The target is a SipL SPOCS domain-containing protein from Pseudobacteroides.

Target sequence: MNSEIVLTSILLGSQDNIKSRKVLKGSFVLEEGQMDIYEIRKINAAICDVNDYEDEGTYYASGKVKVTMDYLVEKDCDNVESITYYLPFFLNREDKLEELQLERLSINVLFPRSLEIEAYVISCSCK

Starting nanobody, numbered sequentially along the chain: DVQLVESGGGLVQAGGSLGLSCAASGTISIINQMGWYRQAPGKQREMVATSAINGALKYADSAKGRFTISRDNAKNTVYLQMNSLKPEDTAVYYCNYIIYVGPFNYEFYWGQGTQVTVSS

All structures here are computed models of target and binder together, and the outcomes are predictions from them, not measurements.

## Mutant 1: Phe104Leu and Glu107Ser

In the binder's CDR3, Phe104 rests against target Ser9, Ala45 and the strand from Leu102 to Leu105, while Glu107 only grazes target Arg41 and Lys42. The mutant is predicted to bind more weakly, so the starting design remains the reference.

Leu104 keeps the backbone hydrogen bonds and touches target Leu12, Ala45 and Leu102, but loses Ser9 and the rest of the strand. Ser107 stays peripheral. Leucine probably underfills the site, though the two substitutions cannot be separated.

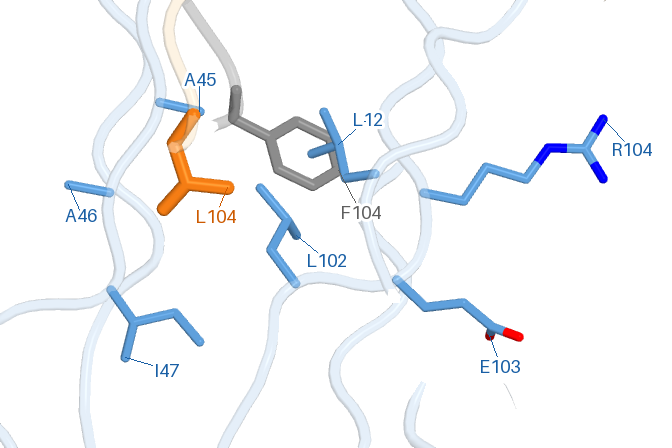
Phe104Leu near target Leu12, Ala45 and Leu102, with the old side chain gray, the new one orange and target residues blue. Dashes in these pictures mark polar contacts in a single prediction; the text counts only contacts that most of the models share.

## Mutant 2: Tyr106Arg and Phe108Leu

Also in CDR3, Tyr106 lies on target Leu7 and hydrogen-bonds to the Thr8 backbone. Phe108 covers target Ile5 and Ile40 through Ile43. The predicted effect is strongly negative, and the reference is unchanged.

Leu108 touches the same residues as phenylalanine did. Arg106 still meets Leu7 but drops the Thr8 bond, and binder Ile98 loses contact with Leu7. A charged group may suit this hydrophobic spot poorly, although neither substitution is isolated.

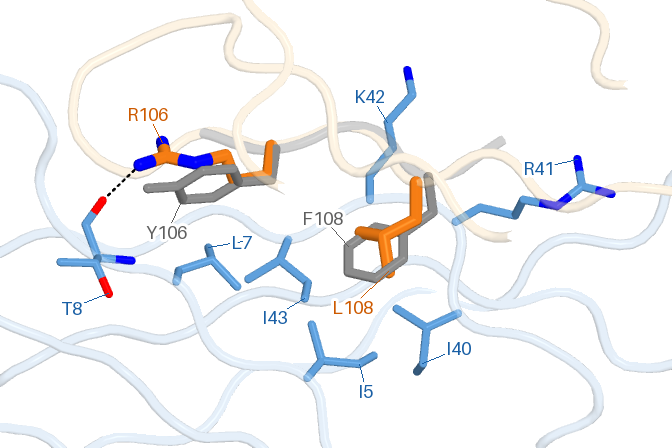
Tyr106Arg and Phe108Leu with target Ile5, Leu7, Thr8 and Ile40 to Ile43.

## Mutant 3: Asn105Ala and Tyr106Phe

Binder Asn105 brushes target Lys42, Ile43 and Asn44, and the neighboring Tyr106 contacts target Leu7, Thr8 and Ile43. This pair is computed to be favorable and becomes the reference.

Ala105 makes little contact. Phe106 keeps the Leu7 packing and the backbone pairing with Ile43, while binder Tyr100 now bonds to the Thr8 backbone instead. The hydroxyl at 106 thus seems dispensable, and a plain ring may suit Leu7 better, but either substitution could supply the gain.

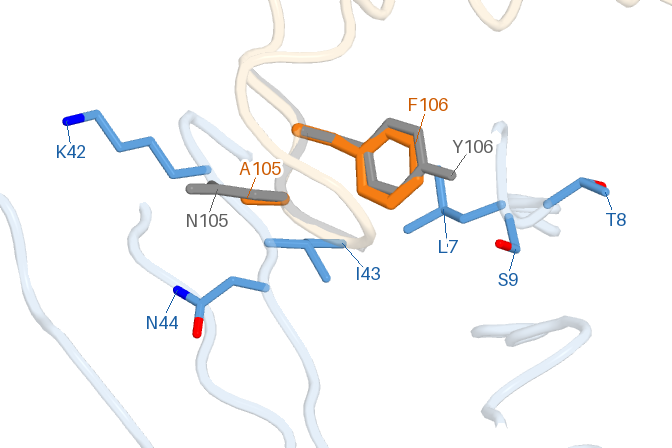
Asn105Ala and Tyr106Phe beside target Leu7, Thr8, Ile43 and Asn44.

## Mutant 4: Phe108Val

Binder Phe108 sits among target Ile5, Ile40, Arg41 and Ile43, pairing backbones with Arg41. With valine, predicted binding is essentially unchanged, and the reference keeps phenylalanine.

Val108 retains Ile40 and the Arg41 pairing but no longer reaches Ile5 or Ile43. Binder framework residue Tyr37 picks up target Ser3 and Glu4, which may compensate. The backbone bond may also matter more here than the ring.

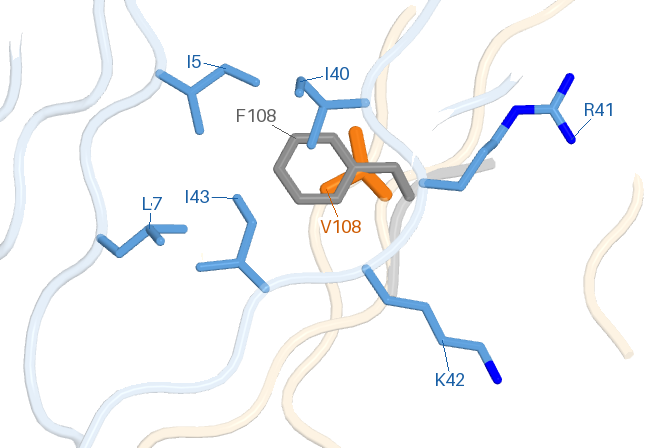
Phe108Val among target Ile5, Ile40, Arg41 and Ile43.

## Mutant 5: Tyr100Gly and Phe108Val

CDR3 residue Tyr100 touches target Ile10 and bonds to the Thr8 backbone, while Phe108 lies along the target's Ile40 to Ile43 strand. Together the substitutions are computed to be unfavorable, and neither is kept.

Gly100 has no lasting contact, and binder Phe104 loses target Leu7, Thr8 and Arg104. Val108 holds the strand but loses Ile5. Since Phe108Val alone is neutral, glycine is the likelier cause, removing a grip on the target and perhaps loosening CDR3.

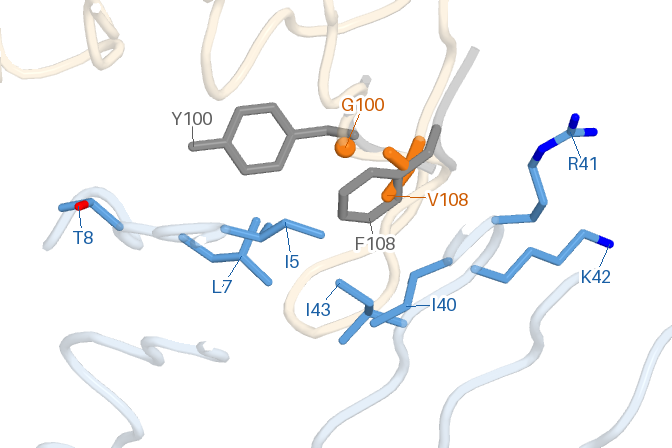
Tyr100Gly and Phe108Val with target Ile5, Thr8, Ile40, Arg41 and Ile43.

## Mutant 6: Tyr100Glu

Binder Tyr100 faces the target loop running from Thr8 to Leu12, touching Thr8 and Ile10. The glutamate mutant is predicted to bind more tightly and takes over as the reference.

Glu100 hydrogen-bonds to Ser9 and the Ile10 backbone and lies against Ser9 through Leu11. Binder Ile30, Asn32 and Ile53 also gain contacts on this loop. A carboxylate is a good acceptor for a serine hydroxyl and exposed backbone amides, which probably explains the gain.

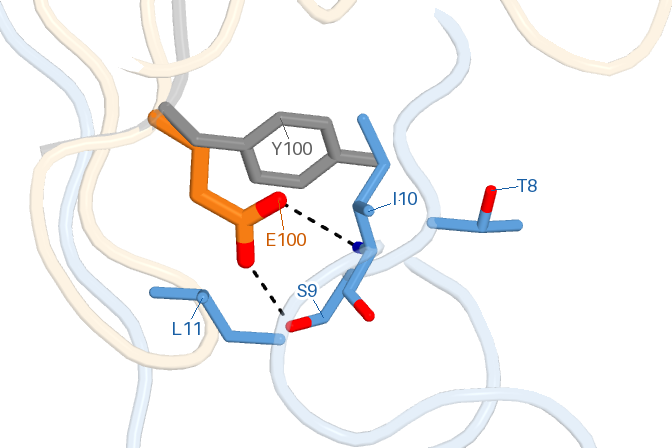
Tyr100Glu at the target loop of Thr8, Ser9, Ile10 and Leu11.

## Mutant 7: Phe104Tyr

Binder Phe104 now sits between target Thr8, Ser9 and Leu12 on one hand and Ala45 and Leu102 to Leu105 on the other. The predicted effect of tyrosine is neutral, so phenylalanine stays.

Tyr104 preserves most of the packing and adds hydrogen bonds to the backbone of target Ser9, Glu103 and Arg104. These may only repay the cost of taking a hydroxyl out of water.

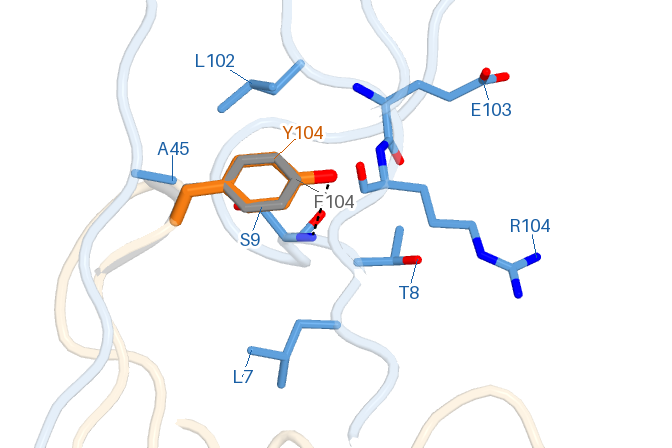
Phe104Tyr with target Ser9, Ala45, Leu102, Glu103 and Arg104.

## Mutant 8: Phe104Asn

The same binder ring, spanning the target's Thr8 loop and Leu102 strand, gives way to a small amide. Weaker binding is predicted, and the reference stands.

Asn104 still pairs backbones with target Ala45, but its packing shrinks to Ala45 and Leu102. The backbone bond alone appears insufficient, and the site seems to need a large nonpolar surface.

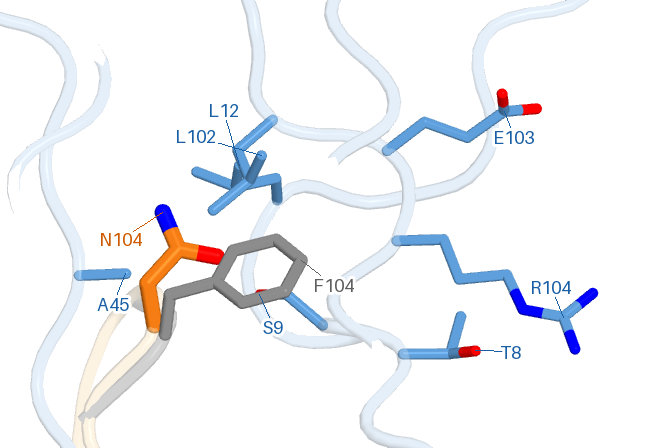
Phe104Asn with target Ser9, Leu12, Ala45 and Leu102.

## Mutant 9: Pro103Met

Pro103, in the binder's CDR3, leans on target Leu11 and Leu12. Methionine makes no appreciable difference to predicted binding and is not adopted.

Met103 touches only Leu12, and binder Asn32 and Glu100 slip off target Ile10. Proline's rigidity seems inessential, with another nonpolar residue serving about as well.

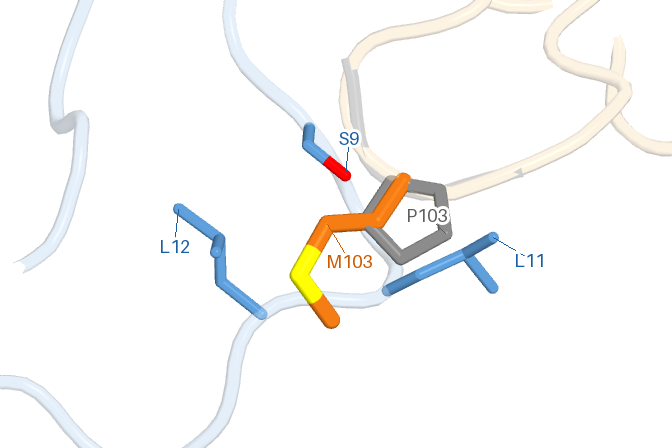
Pro103Met next to target Leu11 and Leu12.

## Mutant 10: Ile30Val

In the binder's CDR1, Ile30 contacts target Ile10 and Leu11. The substitution is computed to be neutral, leaving the reference as it is.

The shorter Val30 keeps Ile10 but falls short of Leu11. That contact probably contributes little.

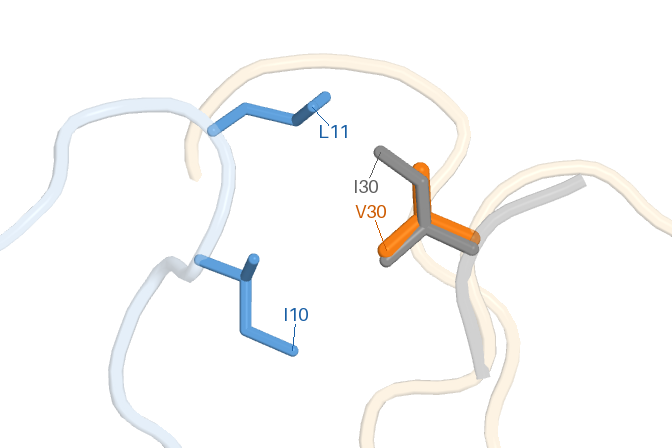
Ile30Val next to target Ile10 and Leu11.

## Mutant 11: Gly102Thr and Phe104Gln

Binder Gly102 is only just in contact with target Leu11, while Phe104 fills the site around target Ala45 and Leu102. This mutant is predicted to bind much more weakly and is dropped.

The binder shifts on the target. Gln104 leaves Ala45 to pair with target Ile47 and bond to Glu99 and the Leu100 backbone. Thr102 finds no stable partner, and CDR1 loses contacts with target Thr8, Ile10 and Leu11. Removing the ring probably unseats CDR3, though replacing a flexible glycine could also distort it.

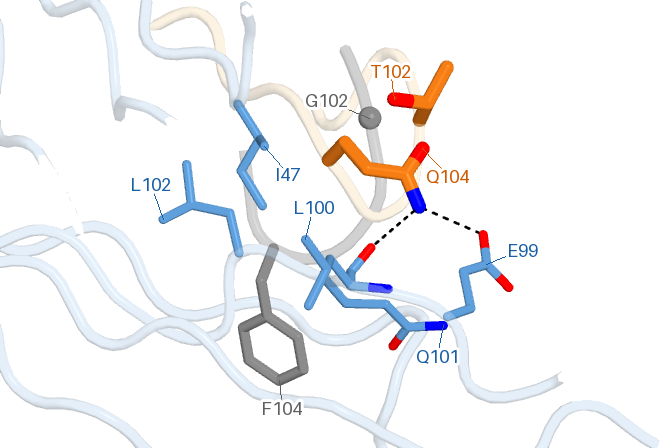
Gly102Thr and Phe104Gln near target Ile47 and Glu99 to Leu102, with the old binder laid onto the new pose.

## Mutant 12: Asn32Tyr

CDR1 residue Asn32 bonds to the backbone of target Thr8 and touches Ile10. The predicted effect is positive, making this mutant the reference.

Tyr32 keeps those interactions, adds hydrogen bonds to the Val6 backbone and to Thr8 itself, and lies across Leu7 and Thr8. Tyrosine likely fits because this stretch offers both nonpolar surface for a ring and polar groups for a hydroxyl.

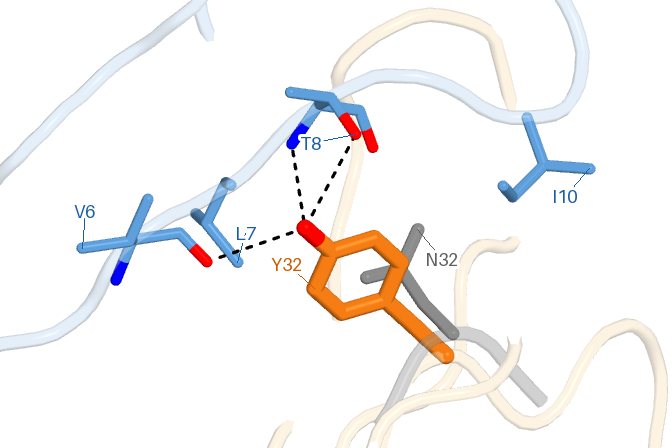
Asn32Tyr against target Val6, Leu7, Thr8 and Ile10.

## Mutant 13: Ile98Gln

Ile98, early in the binder's CDR3, makes only glancing contact with target Leu7. Glutamine is computed to be unfavorable, so isoleucine is retained.

Gln98 is just as marginal, and binder Glu107 even gains a salt bridge to target Lys42. The contacts do not explain the loss, but isoleucine may help support the shape of CDR3.

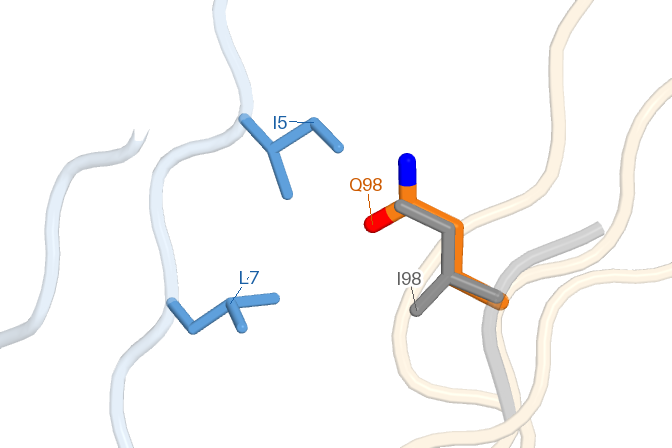
Ile98Gln near target Ile5 and Leu7.

## Mutant 14: Glu100Lys

Binder Glu100 hydrogen-bonds to target Ser9 and the backbone of Ile10 and Leu11. With the charge reversed, the binder is predicted to bind more weakly, and the reference keeps glutamate.

Lys100 merely rests on Ile10, and binder Ile30 loses its hold on the loop. Lysine's amine cannot accept hydrogen bonds, consistent with this site preferring an acceptor.

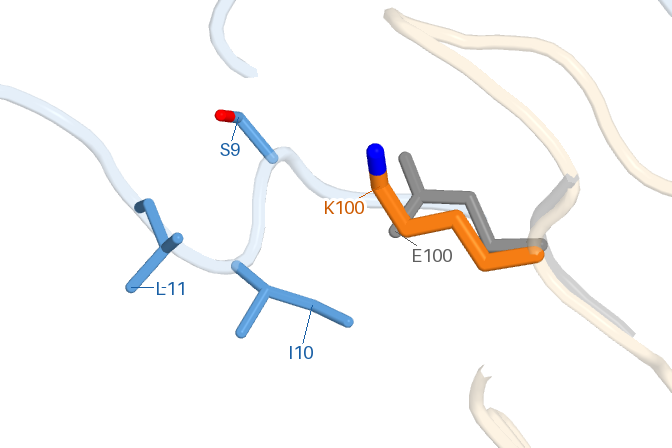
Glu100Lys facing target Ser9, Ile10 and Leu11.

## Mutant 15: Phe104Trp and Phe106Leu

Binder Phe104 occupies its site by target Ala45, and Phe106 covers target Leu7. The pair is computed to be highly unfavorable and is not carried forward.

Trp104 keeps most contacts and gains Leu7, but loses Leu12 and a hydrogen bond to Ser9. Leu106 has the same partners as before. Such modest changes hardly explain so large a drop: tryptophan may be too bulky, leucine may cover Leu7 less well, or both.

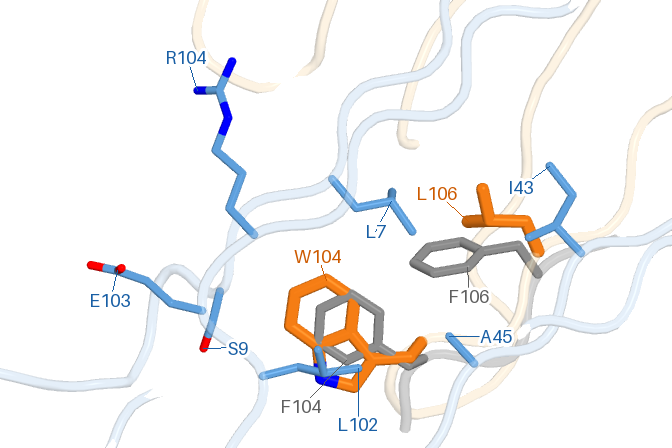
Phe104Trp and Phe106Leu with target Leu7, Ser9, Ile43, Ala45 and Leu102.

## Overall result

The best design is mutant 12, which carries Asn32Tyr, Tyr100Glu, Asn105Ala and Tyr106Phe. It is predicted to bind far more tightly than the starting nanobody, with a confidently modeled interface.

Final sequence: DVQLVESGGGLVQAGGSLGLSCAASGTISIIYQMGWYRQAPGKQREMVATSAINGALKYADSAKGRFTISRDNAKNTVYLQMNSLKPEDTAVYYCNYIIEVGPFAFEFYWGQGTQVTVSS

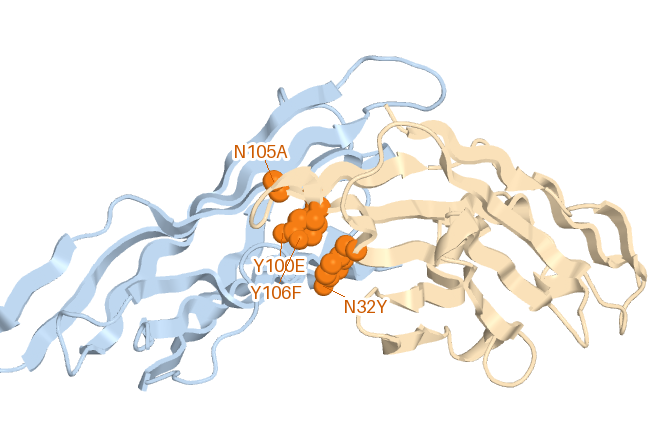
The final complex, with the target pale blue, the binder pale orange and side chains that differ from the start as orange spheres.

## What the predictions favor

The predictions favor a CDR3 that runs along the target's strand, with binder positions 104, 106 and 108 pairing backbones with Ala45, Ile43 and Arg41. Position 104 does best with phenylalanine or tyrosine. Position 106 suits phenylalanine over target Leu7, a choice tested only together with Ala105. Position 108 accepts valine as well as phenylalanine.

Along target Val6 to Leu11, the models reward side chains that both pack and hydrogen-bond: tyrosine at binder position 32 and glutamate at 100. Binder positions 30 and 103 tolerate the nonpolar replacements tried. In the framework, the unaltered Arg45 and Trp110 hold target Tyr38 to Ile40.

The predictions argue against asparagine at binder position 104, lysine at 100, glutamine at 98 and probably glycine at 100. Leucine, glutamine or tryptophan at 104 and arginine or leucine at 106 are also suspect, though each appears only alongside a second substitution.